Designing a minibinder against the bacterial XisI protein

The binder covers a surface of XisI made of several strands, part of a helix and two loops, where charged side chains sit among hydrophobic ones.

Target sequence: MAGVKEYPDIIKRLLMEYANIPRAYGQIEMETIFDDAQQRYELLAVGWDGRRRVHGCVIHLDIKGEKVWLQHDSTDAKIAEQLVEMGISKDRLVLGFQPEHVRPDTGFAVN

Starting binder, 68 residues: RRKRVYFFENLTSEDKKELKKLLEKNGEEELAKELDEIFEKAEEDKSARQSPAFLKIMEKIRELLEKQ

Modelled complex:
């Protein structure tokens, strides 16, 4: 089980794993933004599908106090479970994309 | 070892075709029709991808991909 000081490395390794997956179609780059000072970590898709603009957040993770907040997950993968496998216990991981009243039923931290 | 990950809010047109075929191949033709309608509506209004219907379809797709 990881301590808070290990969370940035865990988060960066996970986000780099997804950033390094080639997009099958289009001209789309996967950009990481890592801000250790503000404890904010993002993966963005930036590019084009023909003439259609592709731009948006793919995964967004924050560290708030001693907990990791999964603020956005638009993948077909199980990001929360992968974070647990990498050492962030379920009681330290908040599904921030869900309303607070739903979170007690998830098995993860409420806040 | 997964070769691919779908990024549901950043799909290309070809990705959308693949997800529709996945649903049809697994007997979910009504969901495939709903997905097409949501994608078409999202061209004009991005909030269409925040609907309960879209989220439900995405969860079904996750289940189907796990079975592969």
């Amino acid at each position: 089980m990881a301590g808070v000081k290990e969370y940035p490395d865990i988060i960066k390794r996970l986000l780099m794993e997804y950033a390094n997956i080639p997009r099958a179609y289009g001209q789309i780059e996967m950009e990481t933004i890592f801000d250790d000072a503000q404890q904010r970590y993002e993966l963005l898709a930036v590019g084009w599908d023909g003439r259609r603009r592709v731009h948006g957040c793919v995964i967004h993770l924050d560290i708030k106090g001693e907990k990791v907040w999964l603020q956005h997950d638009s993948t077909d993968a199980k990001i929360a479970e992968q974070l647990v496998e990498m050492g962030i216990s379920k009681d330290r991981l908040v599904l921030g994309f869900q309303p607070e009243h739903v979170r007690p039923d998830t098995g993860f931290a409420v806040n | 070892r997964r070769k691919r990950v779908y990024f549901f809010e950043n799909l290309t047109s070809e990705d959308k075709k693949e997800l529709k075929k996945l649903l049809e191949k697994n007997g979910e033709e009504e969901l495939a029709k709903e997905l097409d309608e949501i994608f078409e509506k999202a061209e004009e209004d991005k909030s269409a991808r925040q609907s309960p219907a879209f989220l439900k379809i995405m969860e079904k797709i996750r289940e189907l991909l796990e079975k592969q």

One target loop presents Ile21, Arg23 and Tyr25, and the other runs from Ser74 to Lys78. The binder meets them mainly with its N-terminal loop and its first and fourth helices. All structures and outcomes here are computed predictions, not measurements. Each step mutates the current lead, the best design so far.

1. What happens when D15E lengthens an acidic side chain in the binder's first helix? Result: Predicted binding is improved. Glu15 keeps the salt bridge that Asp15 makes with target Arg23 and also rests against target Tyr25, probably thanks to its extra methylene. D15E is carried forward.

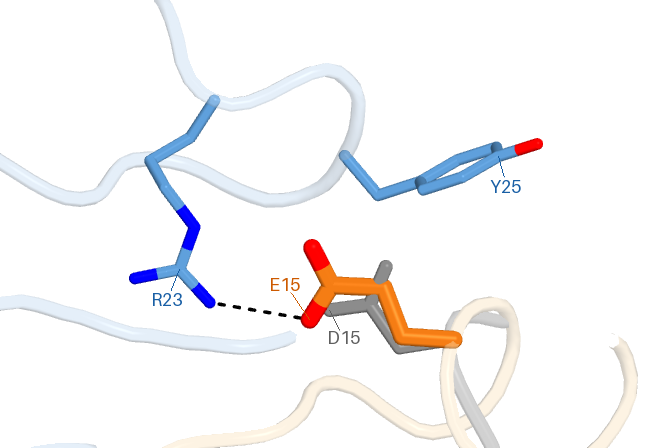
D15E beside target Arg23 and Tyr25, with the old side chain gray, the new one orange and target residues blue. These views use one predicted model apiece and draw its polar contacts as dashes; only those that persist from model to model count as bonds in the text.

2. How does V5I, in the binder's N-terminal loop, fare? Result: Predicted binding is essentially unchanged. Like valine, isoleucine lies against target Tyr18 and Ile21, and it also reaches Thr75. The added contact brings no clear benefit, so the current lead keeps Val5.

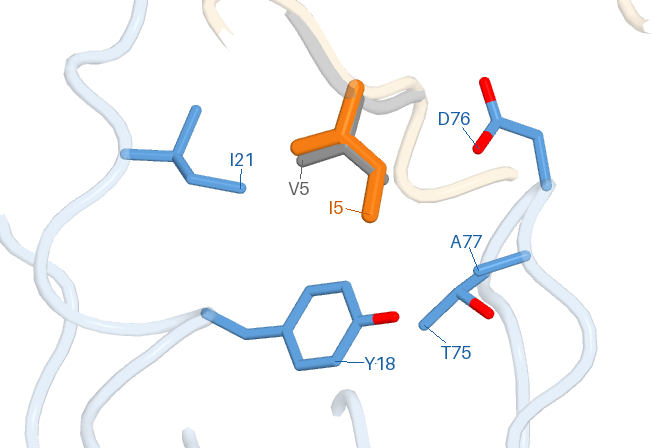
V5I with target Tyr18, Ile21 and Thr75.

3. What does E15Q, an acid-to-amide mutation in the first helix, do? Result: The modelled interaction gets much weaker. The variant cannot be placed reliably on the target. Glutamine has glutamate's length but no charge, which points to loss of the salt bridge with target Arg23. Glu15 stays.

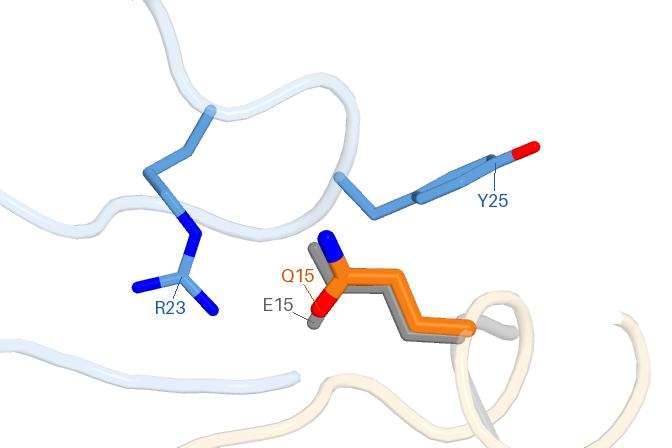
E15Q laid onto the earlier design's pose, with target Arg23 and Tyr25.

4. What is the effect of R2V, near the binder's N-terminus? Result: It is expected to hurt. In the current lead, Arg2 touches target Ile21 and forms a salt bridge with target Asp76. A short, neutral valine cannot make that bridge, a likely cause, though the variant's position is uncertain. Arg2 is retained.

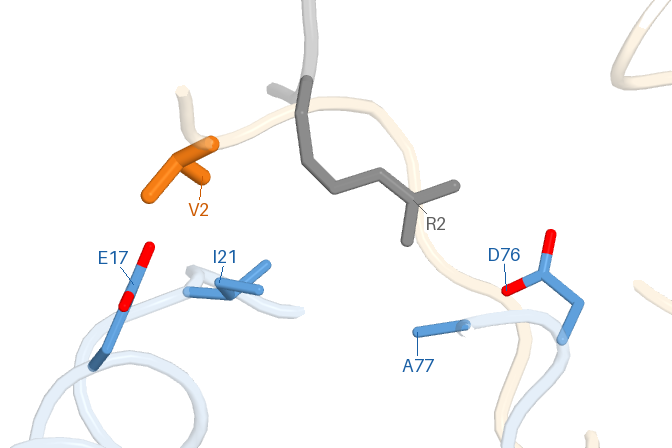
R2V with target Glu17, Ile21, Asp76 and Ala77.

5. How does T12R, just before the first helix, compare with the current lead? Result: It underperforms in silico. Thr12 sits against target Tyr25 and Asp49. Arg12 keeps the Tyr25 contact, adds a backbone hydrogen bond to it and forms a salt bridge with Asp49, but the binder shifts. Despite further gains at binder Phe7 and Glu9, hydrogen bonds from Glu9 to target His72 and from Asn10 to target Arg23 disappear. The rearrangement may cost more than it gains, and Thr12 stays.

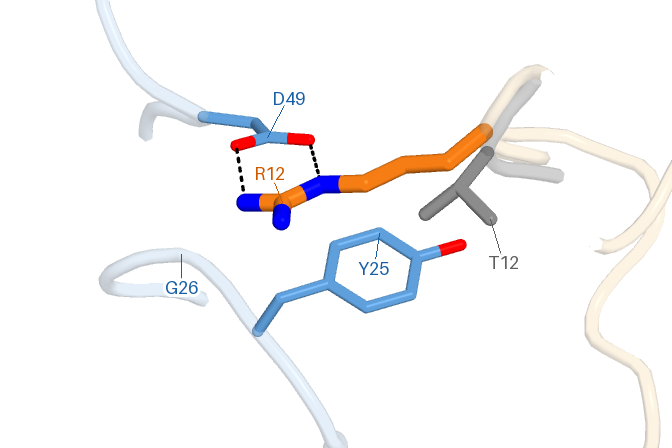
T12R with target Tyr25, Gly26 and Asp49, the old binder laid onto the new pose.

6. What follows from E18V in the first helix? Result: Predicted binding is sharply reduced. Glu18 lies against target Tyr25 and hydrogen-bonds to it. Valine's side chain cannot form that bond and is less suited to a helix. Either could matter, since no dependable model of this complex emerges. Glu18 is kept.

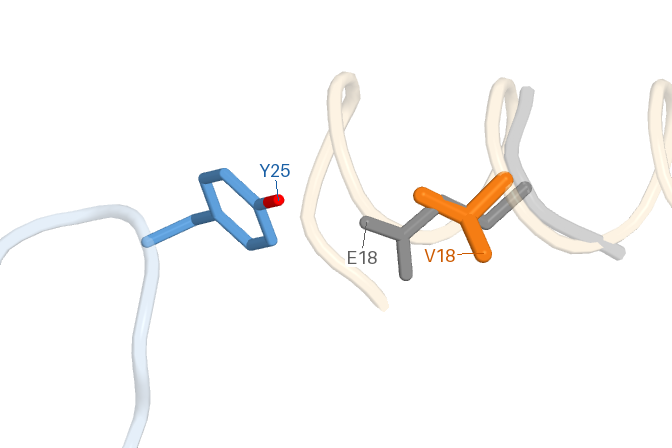
E18V beside target Tyr25.

7. What happens when F8L removes a ring from the N-terminal loop? Result: The modelled interaction gets weaker. Leu8 preserves the backbone hydrogen bond with target Ser74 and the contacts with Thr75 and Asp76, but no longer packs against Ser74. A broad, flat ring probably covers this loop better, and Phe8 remains.

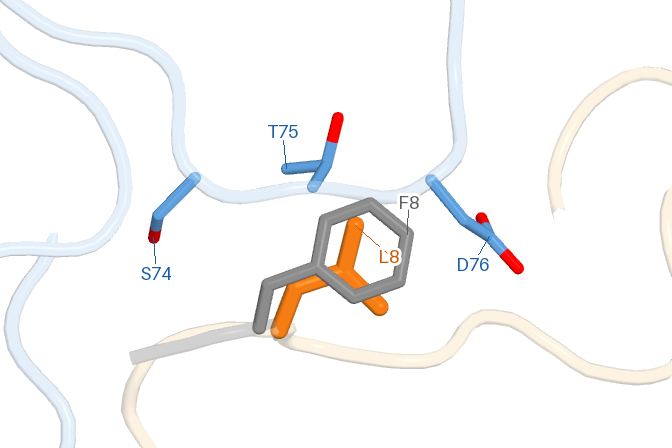
F8L with target Ser74, Thr75 and Asp76.

8. How does N10H, further along the same binder loop, fare? Result: It performs about the same in silico. Both residues touch target Ala45 and make a backbone hydrogen bond to Arg23. Histidine also meets target Gly56 and Val58 and bonds to the backbone of Cys57. The contacts do not explain why this yields no gain. Asn10 stays.

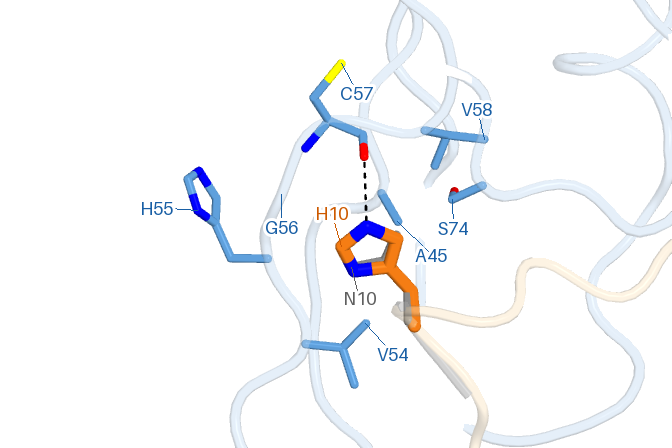
N10H among target Ala45, Gly56, Cys57 and Val58.

9. What does the charge reversal R4E do in the N-terminal loop? Result: Predicted binding is reduced. Arg4 only grazes target Ile21, Ala24 and Tyr25, while Glu4 just brushes target Asp76. Such faint contacts explain little, although repulsion between the two acids is plausible. The current lead keeps Arg4.

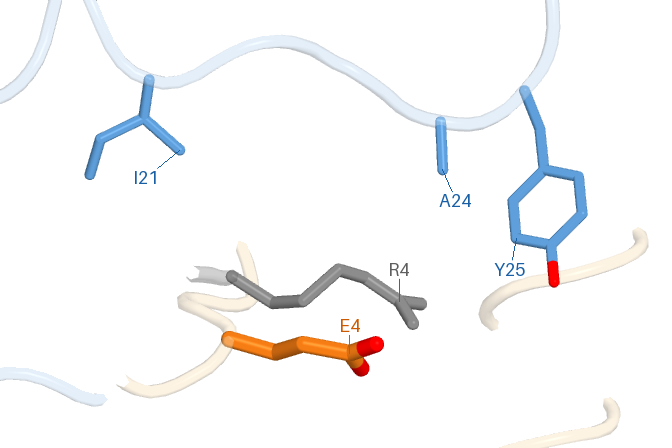
R4E with target Ile21, Ala24 and Tyr25.

10. What is the effect of E15K in the first helix? Result: It is expected to hurt greatly. Lysine puts a positive charge where Glu15 pairs with target Arg23, presumably turning attraction into repulsion. Its actual contacts cannot be predicted with confidence, and the mutation is dropped.

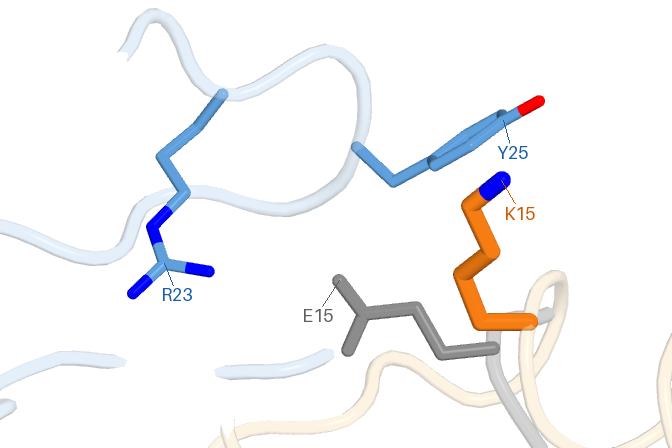
E15K beside target Arg23 and Tyr25.

11. How does F8S, which puts a small polar residue in the N-terminal loop, compare? Result: The variant underperforms in silico. Its placement is unresolved, but serine is unlikely to cover target Ser74, Thr75 and Asp76 as the ring does. Together with F8L, this suggests a preference for a large aromatic side chain. Phe8 is retained.

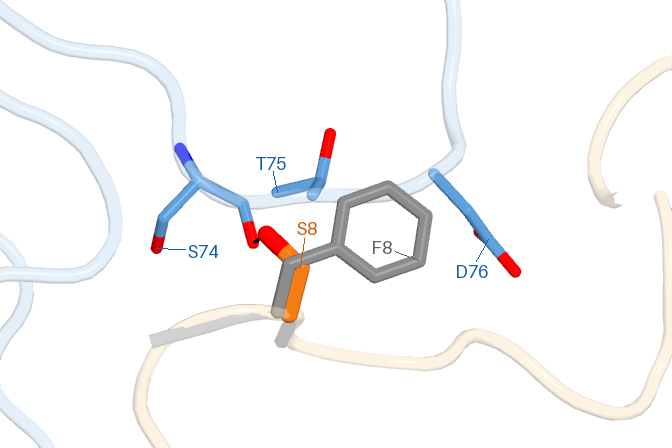
F8S with target Ser74, Thr75 and Asp76.

12. What follows from R62H in the binder's fourth helix? Result: The modelled interaction weakens. Arg62 lies against target Asp76 and hydrogen-bonds to the backbone of Thr75. Histidine may be too short to do the same, though the model is too uncertain to show it. Arg62 stays.

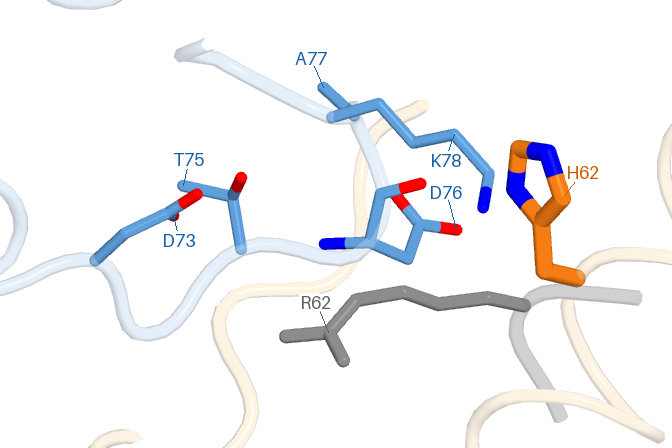
R62H near target Thr75, Asp76 and Ala77.

13. What happens when Y6H exchanges one ring for another in the N-terminal loop? Result: Predicted binding is greatly reduced. Tyr6 rests on target Asp76 and holds it through backbone hydrogen bonds. Histidine has the same backbone atoms, so the larger tyrosine ring may be what keeps this stretch in position. The variant has no reliable structure to confirm this, and Tyr6 is kept.

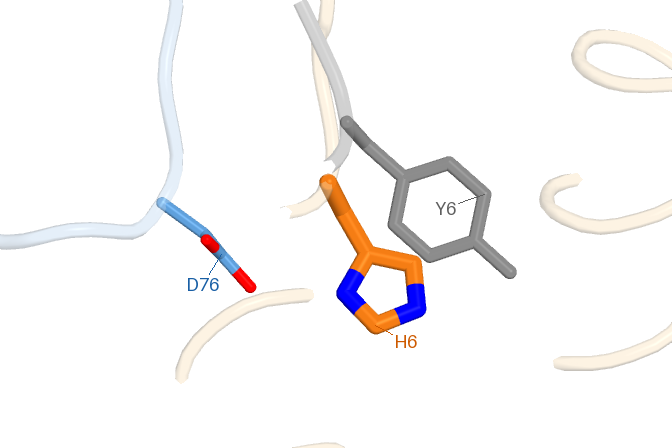
Y6H beside target Asp76.

14. How does R49Y, in the binder's third helix, fare? Result: It outperforms the current lead in silico. Neither side chain makes a consistent contact with the target. However, binder Asn10 now touches target Gly56 and hydrogen-bonds to the backbones of Gly56 and Cys57. The benefit seems indirect, perhaps through a change in how the binder's loop sits. R49Y is carried forward.

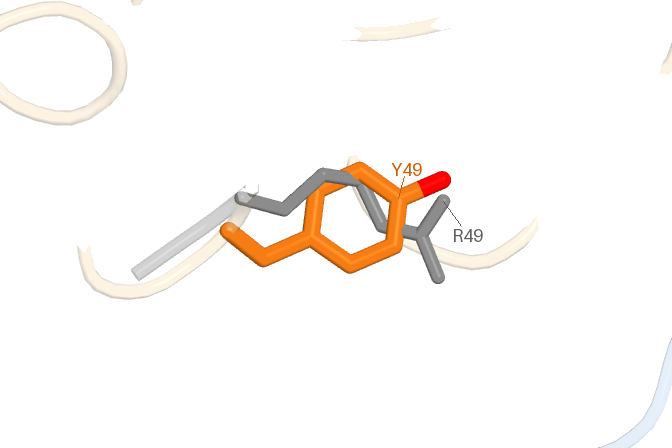
R49Y, with no target residue close enough to be drawn.

15. What does E15K do now that the binder carries Tyr49? Result: The modelled interaction again gets much weaker. The complex is once more poorly defined, and a positive charge facing target Arg23 remains the likely problem. Glu15 stays.

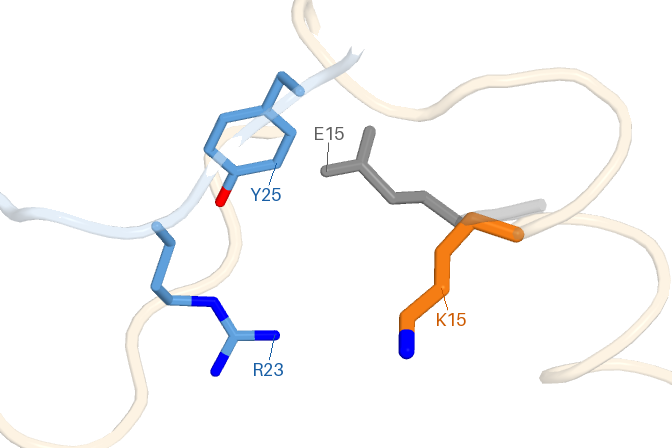
E15K with target Arg23 and Tyr25.

16. What is the effect of V5A, which shortens a side chain in the N-terminal loop? Result: Predicted binding is greatly improved. Ala5 keeps valine's contact with target Ile21 but gives up Tyr18, which binder Phe7 now reaches. Binder Arg62 gains a hydrogen bond to the backbone of target Ala77, while Phe8 stops packing against target Ser74. Alanine may leave room for the loop to settle in a way that neither valine nor isoleucine allows. V5A joins the current lead.

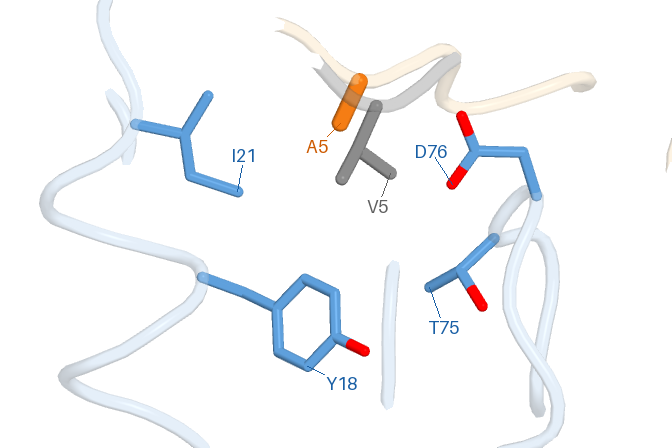
V5A with target Tyr18, Ile21, Thr75 and Asp76.

17. How does L11E, late in the N-terminal loop, compare? Result: It is expected to hurt. Leu11 makes only glancing contact with target Arg23, whereas Glu11 forms a backbone hydrogen bond to target Arg52. These contacts do not account for the loss, so leucine may instead support the binder's own shape. Leu11 remains.

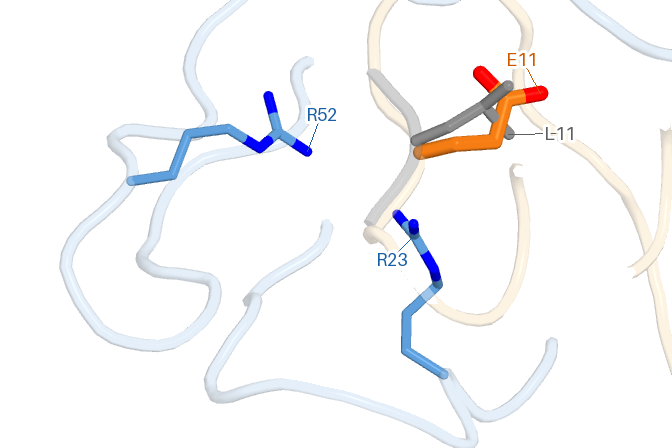
L11E with target Arg23 and Arg52.

18. What happens when R62A shortens a side chain in the fourth helix? Result: Predicted binding is reduced. Ala62 still touches target Asp76 but loses the hydrogen bonds to the Thr75 and Ala77 backbones. Binder Ala5 also trades target Ile21 for Tyr18, and Phe7 loses its Tyr18 contact. As with R62H, arginine's reach and hydrogen-bond donors appear to matter. Arg62 is kept.

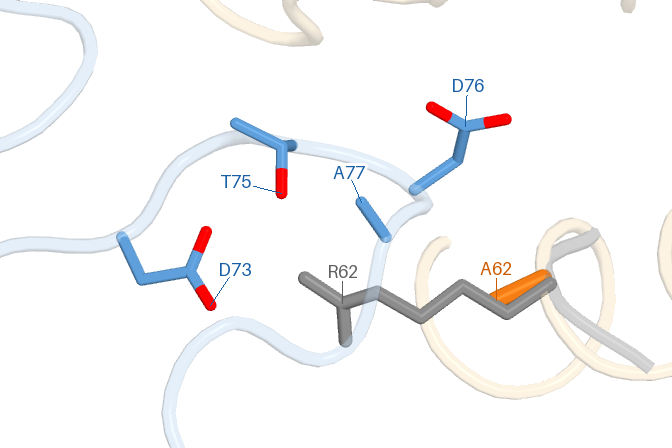
R62A near target Thr75, Asp76 and Ala77.

The best design overall combines V5A, D15E and R49Y. It far outperforms the starting binder in silico, and its interface is predicted with confidence.

Final sequence: RRKRAYFFENLTSEEKKELKKLLEKNGEEELAKELDEIFEKAEEDKSAYQSPAFLKIMEKIRELLEKQ

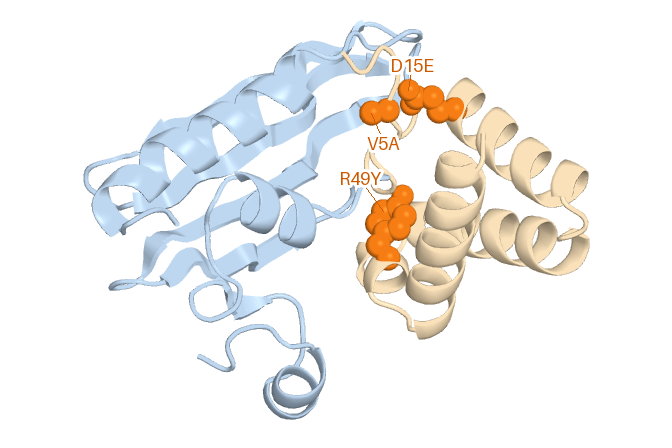
The whole final complex, with the target pale blue, the binder pale orange and the side chains from V5A, D15E and R49Y as orange spheres.

The predictions favor a binder whose N-terminal loop pairs backbone to backbone with target Ser74 and Asp76, using large aromatic residues at Tyr6 and Phe8. Between them, binder Phe7, never itself mutated, lies against target Tyr18, Arg23, Met30, Val58 and Thr75. Arginines suit binder positions 2 and 62, one pairing with target Asp76 and the other bonding to the neighboring backbone.

At the other target loop, the models favor glutamate at binder positions 15 and 18, the first to pair with target Arg23 and both to meet Tyr25. They also prefer a small alanine at binder position 5 and, apparently indirectly, tyrosine at 49. Position 10 accepts asparagine or histidine.

The largest predicted losses come from neutralizing or reversing the charge of binder Glu15, and from E18V and Y6H. Glutamate at binder position 4 or 11 and arginine at 12 are also best avoided. Added contacts alone do not ensure stronger predicted binding, so each mutation is best judged by its effect on the whole interface.